Student: This site on an ABM domain-containing protein mixes oily methionines with polar and charged side chains. How can an antibody Fv cover the former without stranding the latter?

The target sequence is MPRIVVTAAVKDVEAWLKFKPELIAQMSAVASDGTSYVAMDGSNRVASTWDVPDMEAFQAAQTAASAEMAEAMERYGMIPPATVYIEK

The starting Fv is VH: QVQLKESGPGLVQPSQTLSLTCTVSGFSLTSYTVNWVRQATGRGLEWMGGVWADGYEQYNSALKSRLTITRDTSKSQVFLKMHSLQSEDTATYYCAREGILGFLAYQYIDAWGQGTTVTVSS VL: DIQMTQSPASLSASLGETVTIECRASEDIYGWLAWYQQKPGKSPQLLIYNKNVLETGVPSRFSGSGSGTQYSLKINSLQSEDVASYFCQHALYQPLTFGGGTKLELK

Structure prediction before any mutation:
């Protein structure tokens, strides 16, 4: 099952971690097994990993729901943009 | 209104260093990735590198040894320095903004500068 | 790195014709593809992103399609203002790479 890594900067790492359940809900149609990571250097950079069984469906869902996702991420203090890495 | 404007010398001698400035308006450098892309006359587009919203810099591996991209977010400026110019570096140089779809950085370019032509004369 | 191959390199067509430009990626890009239009003497402009979504202000006679490694740009009912070079670009991961371009001219 393909996995992705999503990286971003946040305004407050603790606040970002508290909103993980909402992020999981926002991703739930196209991604599962979300796991969160913080930077060991103490910076405001964060990462998450996800199983994405259908990358084209993931791309289409992000296109269709982009305004909703942007509003949710602003509430979490995420600093756009997030970067997506794919498994090779 | 989103704008990007490139400035710098139009003529440079071989082996010299190119210094270009991209001045942006209508958006914050802390929110968008800005890239440099060049185009030799009548040829394709070549991505040179960019600086992400958070300040992370990425470079085309073919150019990385002689290329530095930096920015000053308070002046809304992105800079390009490229050492050891040769005639094949003659091109139009663009600064270009990556778009955001929802929250994700899509590495497509939704705004281009007008470009600045740099000629490396021998 | 993902290589982008574009065909044809040049194309002549008459007003009102439908034209198709092809773009091939060296590996699956899952629809993460953009098309740019560059009119003579101008900078490129985003035309289509995510393989088939038109950028704001782009006429509906432009459309994109494809999946996997094969993508197409279609221009229905060619107009004189469509004379330009067209470039595809994958948006999956760094480095960004562009197709070699297709120069479209009127007959």

Tutor: Every structure and outcome here is computed, not measured. Numbering runs sequentially along each chain. Binder residues are marked HC (heavy chain) or LC (light chain); unmarked residues are the target's. The template is the best design so far.

Student: LC Gly31's backbone hydrogen-bonds to Gln59, while LC Asn50 contacts Gln59 and hydrogen-bonds to Thr63. Is binding better or worse after LC Gly31Lys and LC Asn50Ile?

Tutor: Far worse, by prediction. No reliable binding arrangement emerges. Lysine may crowd the helix, and isoleucine's side chain cannot hydrogen-bond.

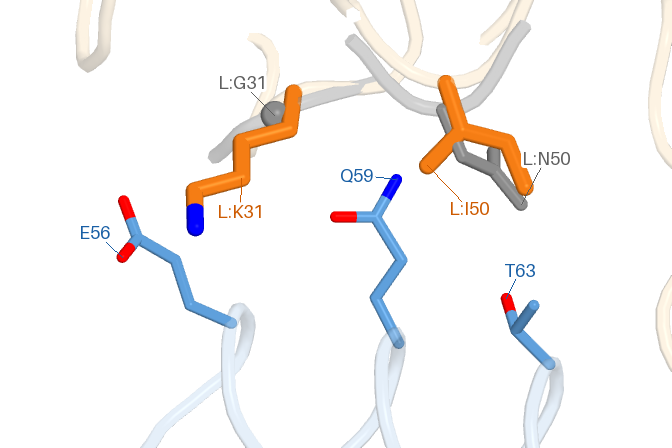
LC Asn50Ile and LC Gly31Lys beside Glu56, Gln59 and Thr63, with old side chains gray, new ones orange and target residues blue. In every panel, a dashed line is a polar contact in that particular model; a bond that most other predictions lack is treated as absent in the text.

Student: HC Thr30 grazes Ile79 and Pro80. HC Phe103 rests against Met69, Met73 and Met78, bonding backbone to backbone with Ala82. Do HC Thr30Val and HC Phe103Ala improve the binder?

Tutor: It appears not; predicted binding is similar, and the template stays. Valine makes no lasting contact. Alanine keeps Met73 and the backbone bond, so the ring may be dispensable here.

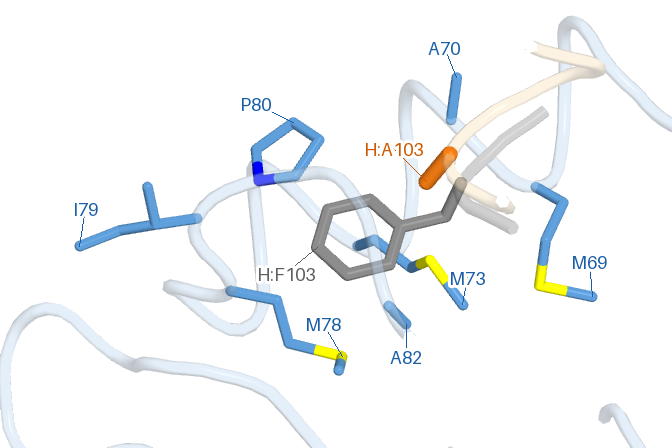
HC Phe103Ala near Met69, Met73, Met78 and Ala82.

Student: LC Tyr30 lies against Met55 and Glu56. With LC Tyr30Leu and LC Asn50Leu, should the design keep, gain or lose binding?

Tutor: Likely lose it. LC Leu30 only skims the target, LC Leu50 lacks the Thr63 hydrogen bond, and nearby backbone bonds to Gln59 and Glu56 disappear. Leucines seem poorly matched to this partly polar face.

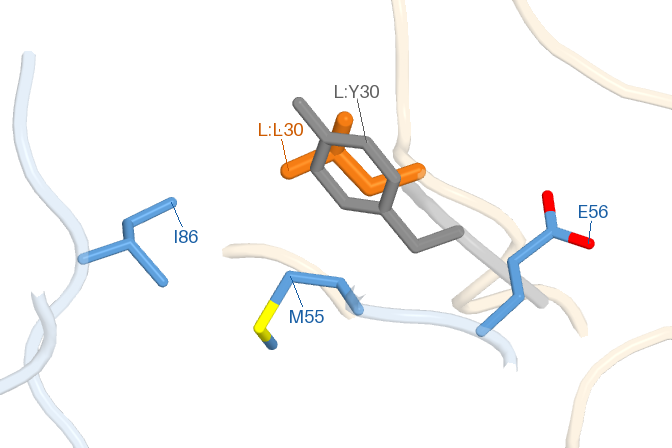
LC Tyr30Leu near Met55, Glu56 and Ile86.

Student: HC Ile100 sits against Pro81. Is binding better or worse with HC Ile100Pro and, beside Met55 and Glu56, LC Tyr30Asp?

Tutor: Much worse, apparently, with no dependable modelled complex. Proline could distort CDR-H3, and aspartate could repel Glu56.

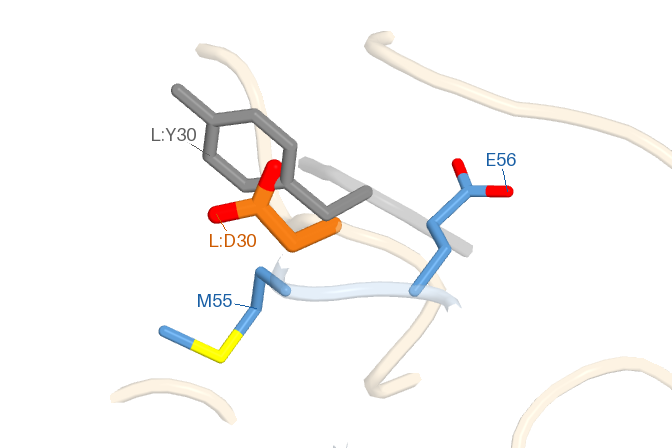
LC Tyr30Asp beside Met55 and Glu56.

Student: HC Ala105 touches Pro81 and bonds to Ala82's backbone; HC Tyr106 brushes Gln59, Gln62 and Thr63. Do HC Ala105Tyr, HC Tyr106Ser and LC Gly31Tyr, at the Gln59 contact, help?

Tutor: It appears not; predicted binding falls sharply, and the binder's placement is uncertain. Rings may not fit where backbones approach the target so closely.

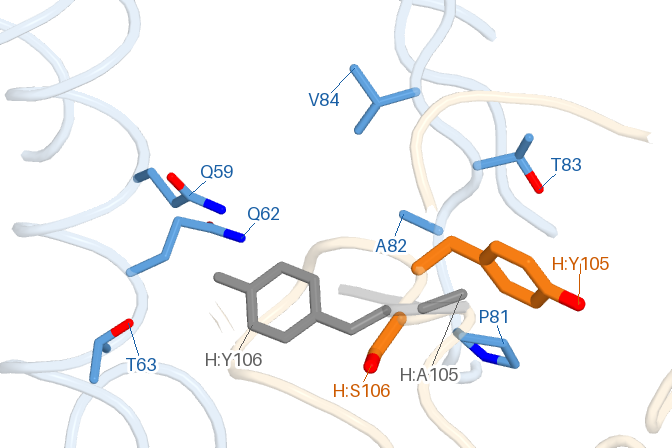
HC Ala105Tyr and HC Tyr106Ser near Gln59, Gln62, Thr63, Pro81 and Ala82.

Student: LC Trp32 contacts Phe58 and Gln59, while HC Tyr108 has no regular target partner. What is expected of LC Trp32Tyr with HC Tyr108Phe?

Tutor: A likely gain in binding, making this the template. LC Tyr32 keeps Gln59 but leaves Phe58, and HC Phe108 stays out of contact. HC Leu104 picks up Ala82, while HC Trp52 loses Thr83. The smaller ring may ease the fit, though neither swap is isolated.

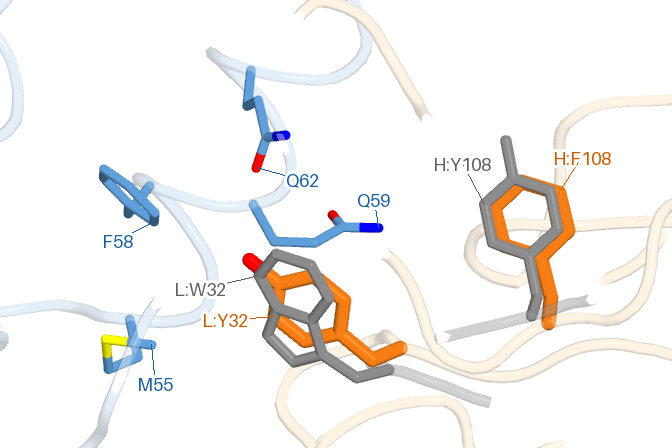
LC Trp32Tyr and HC Tyr108Phe, with Met55, Phe58, Gln59 and Gln62.

Student: HC Leu104 now nestles against Gln62, Ala82 and Val84, and LC Gly31 still bonds to Gln59. Better or worse after HC Leu104Ala and LC Gly31Ser?

Tutor: Far worse, the prediction says. Serine keeps that bond and adds one to Glu56, but alanine reaches only Ala82, and HC Phe103 loses Met78. The added bond may not repay the lost nonpolar packing.

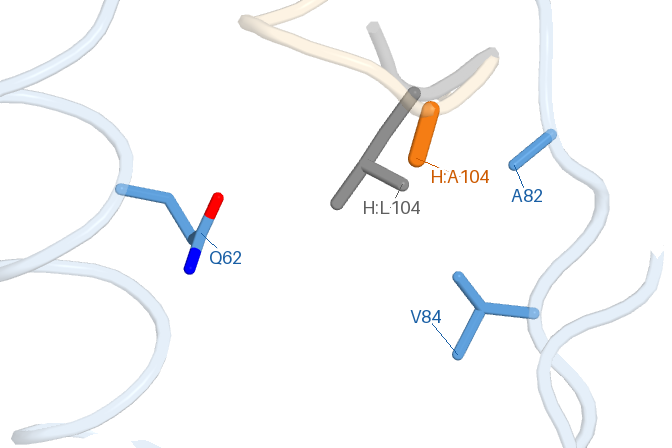
HC Leu104Ala near Gln62, Ala82 and Val84.

Student: HC Phe103 covers Ala70, Met73, Met78 and Pro80; LC Tyr32 leans on Gln59. Are HC Phe103Lys and LC Tyr32Ile an improvement?

Tutor: It appears not; predicted binding drops steeply, with no trustworthy docked structure. Burying a charge among methionines is probably costly, and isoleucine lacks tyrosine's flat face.

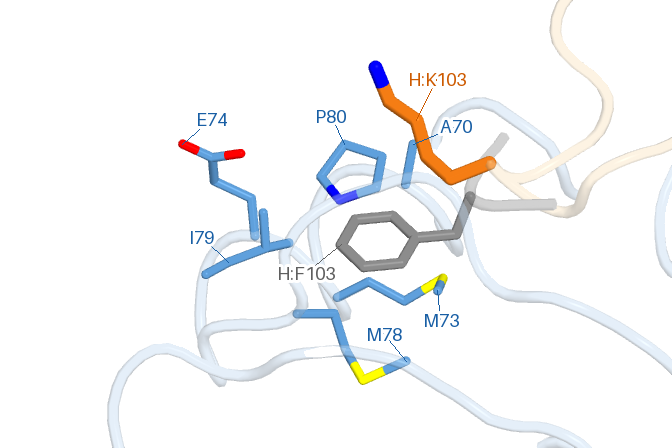
HC Phe103Lys near Ala70, Met73, Met78 and Pro80.

Student: HC Leu101 contacts Thr63 and Ser66, and HC Gly102 just reaches Ser66 and Ala70. Should HC Leu101Asn with HC Gly102Leu keep, gain or lose binding?

Tutor: Likely lose it. Asparagine disengages, the new leucine meets Met69 and Met73, and the binder shifts. HC Asp54 gains a salt bridge to Arg45, but HC Phe103's backbone bond to Ala82 and HC Ile100's Pro81 contact go. The loop seems pushed out of register.

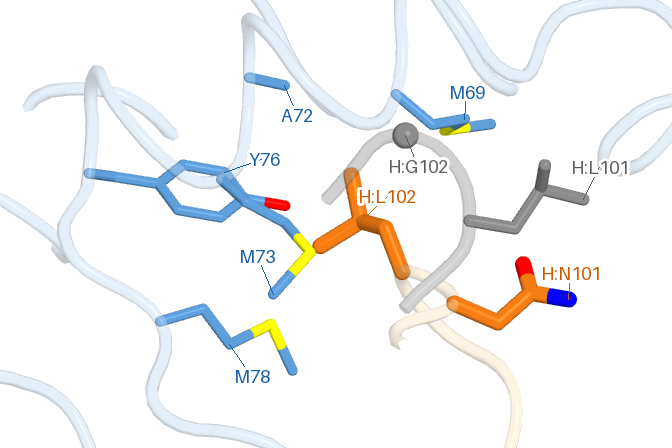
HC Gly102Leu and HC Leu101Asn near Met69, Met73 and Met78, with the old binder laid onto the new pose.

Student: HC Trp52 is now out of steady contact, HC Leu104 meets Gln62, Ala82 and Val84, and LC Val53 grazes Thr63. Better or worse after HC Trp52Glu, HC Leu104Val and LC Val53Phe?

Tutor: Better, by prediction, so this becomes the template. Glutamate finds no steady partner, valine only brushes Ala82 and Val84, and LC Gly31's bond lapses. However, LC Phe53 covers Thr63 and Ala64, LC Asn50 settles against Thr63, and HC Phe103 reaches Glu74. Broader helix coverage could explain the gain, but the swaps share the credit.

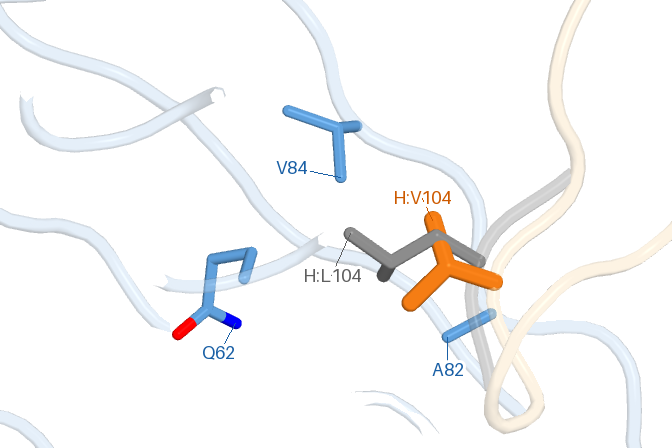
HC Leu104Val near Gln62, Ala82 and Val84.

Student: HC Leu101 contacts Thr63 and Ser66. LC Tyr30 touches Met55 and Glu56, with a backbone bond to Gln59, and LC Gly31 skims Glu56 and Gln59. Do HC Leu101His, LC Tyr30Phe and LC Gly31Ala help?

Tutor: It appears not; predicted binding worsens greatly. Histidine keeps Thr63 and hydrogen-bonds to Ser66, and alanine meets Glu56 and bonds to Gln59 through its backbone. Yet LC Phe30 retains only Met55, and LC Asn50 loosens from Thr63. Small additions may unsettle the fit along the helix.

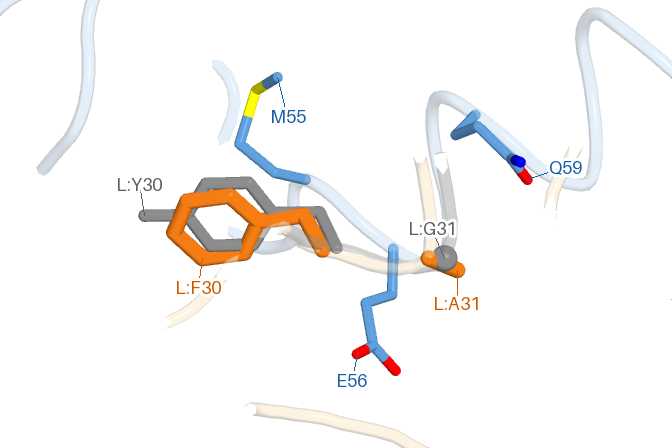
LC Tyr30Phe and LC Gly31Ala beside Met55, Glu56 and Gln59.

Student: LC Tyr32 rests on Gln59, and LC Tyr93 on Ile86 and Lys88. What is expected of LC Tyr32Asp with LC Tyr93Trp?

Tutor: Probably a large loss of binding. Tryptophan keeps both partners, aspartate hydrogen-bonds to Gln59, and HC Phe103 loses Ala70. Stripping water from a carboxylate may cost more than its bond returns.

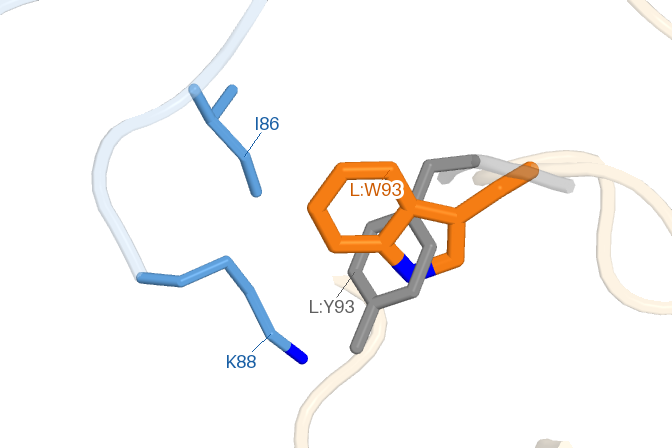
LC Tyr93Trp beside Ile86 and Lys88.

Student: LC Tyr30 still meets Met55, Glu56 and Gln59, and LC Asn50 meets Gln59 and Thr63. Better or worse after LC Tyr30Val and LC Asn50Gly?

Tutor: Worse, apparently, in the model. Valine keeps Met55 and Glu56, while glycine bonds to Gln59 through its backbone but abandons Thr63. New bonds from LC Gly31 to Gln59 and LC Tyr32 to Gln62 seem not to compensate.

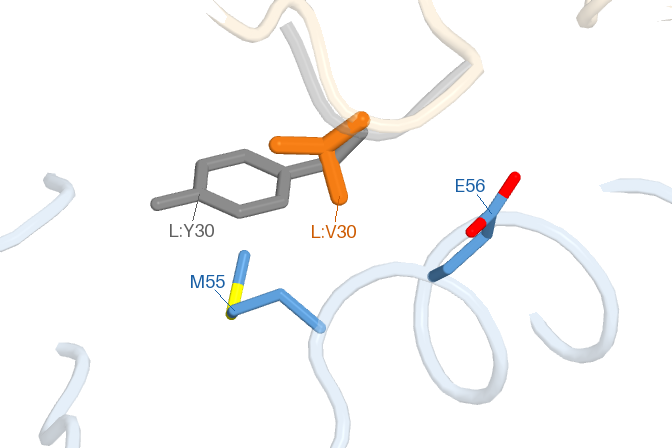
LC Tyr30Val beside Met55 and Glu56.

Student: Neither HC Ala53 nor HC Gly99 consistently touches the target. Do HC Ala53Thr and HC Gly99Ala improve the binder?

Tutor: It appears so; predicted binding rises, and both swaps enter the template. Threonine just reaches Pro81 and alanine makes no steady contact, so contacts explain little. Replacing glycine might stiffen CDR-H3.

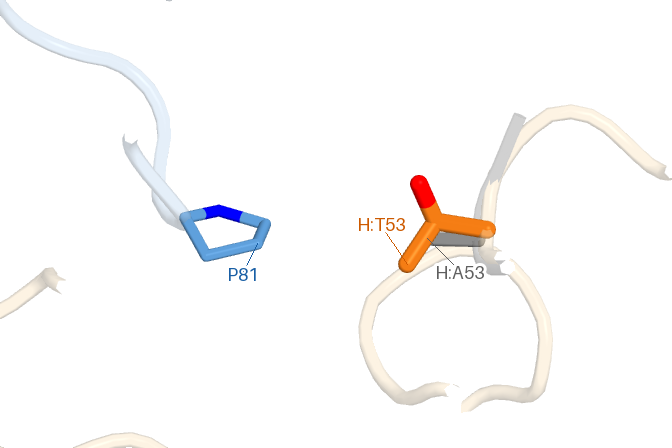
HC Ala53Thr near Pro81.

Student: HC Phe103 spans Ala70, Met73, Glu74, Met78 and Pro80, while LC Gly31 grazes Glu56 and Gln59. Should HC Phe103Met with LC Gly31Lys keep, gain or lose binding?

Tutor: Likely lose it, heavily. Methionine keeps the Ala82 backbone bond but leaves Glu74 and Met78. Lysine forms a salt bridge with Glu56, yet LC Asp28 now sits near that same acid, and LC Tyr49, LC Asn50 and LC Phe53 lose packing around Thr63 and Ala64. The bridge may come at the expense of overall fit.

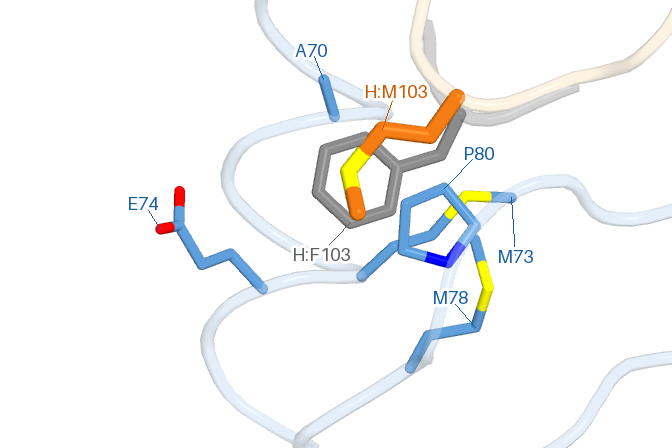
HC Phe103Met near Ala70, Met73, Glu74, Met78 and Pro80.

Student: Which design is best overall?

Tutor: The one combining HC Trp52Glu, HC Ala53Thr, HC Gly99Ala, HC Leu104Val, HC Tyr108Phe, LC Trp32Tyr and LC Val53Phe. It is predicted to bind far better than the start, with a confidently modelled interface.

Its sequence is VH: QVQLKESGPGLVQPSQTLSLTCTVSGFSLTSYTVNWVRQATGRGLEWMGGVETDGYEQYNSALKSRLTITRDTSKSQVFLKMHSLQSEDTATYYCAREAILGFVAYQFIDAWGQGTTVTVSS VL: DIQMTQSPASLSASLGETVTIECRASEDIYGYLAWYQQKPGKSPQLLIYNKNFLETGVPSRFSGSGSGTQYSLKINSLQSEDVASYFCQHALYQPLTFGGGTKLELK

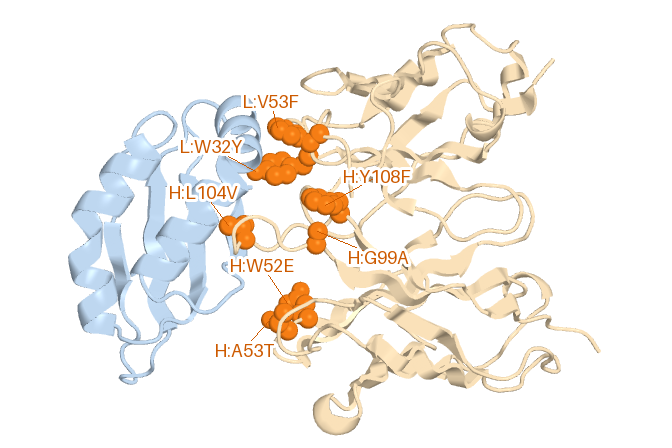
The final complex, with the target pale blue, the binder pale orange and changed side chains as orange spheres.

Student: What does this target want from a binder?

Tutor: The predictions favor a nonpolar CDR-H3, with HC Phe103 and HC Ala105 bonding to Ala82's backbone, HC Ile100 on Pro81, HC Leu101 on Thr63 and Ser66, and valine or leucine at HC 104. Phenylalanine at HC 103 covers the methionine patch, though alanine seems tolerated.

They also favor aromatic rings: LC Tyr30 on Met55 and Glu56, LC Tyr32 on Gln59, LC Phe53 on Thr63 and Ala64, and LC Tyr93 on Ile86 and Lys88. LC Asn50 supplies a hydrogen bond to Thr63.

They discourage side chains at LC 31, bulk at HC 102 or HC 105, and charges at HC 103, LC 30 or LC 32. Since swaps always come in groups, each preference is an inference, but new polar bonds repeatedly fail to make up for lost packing.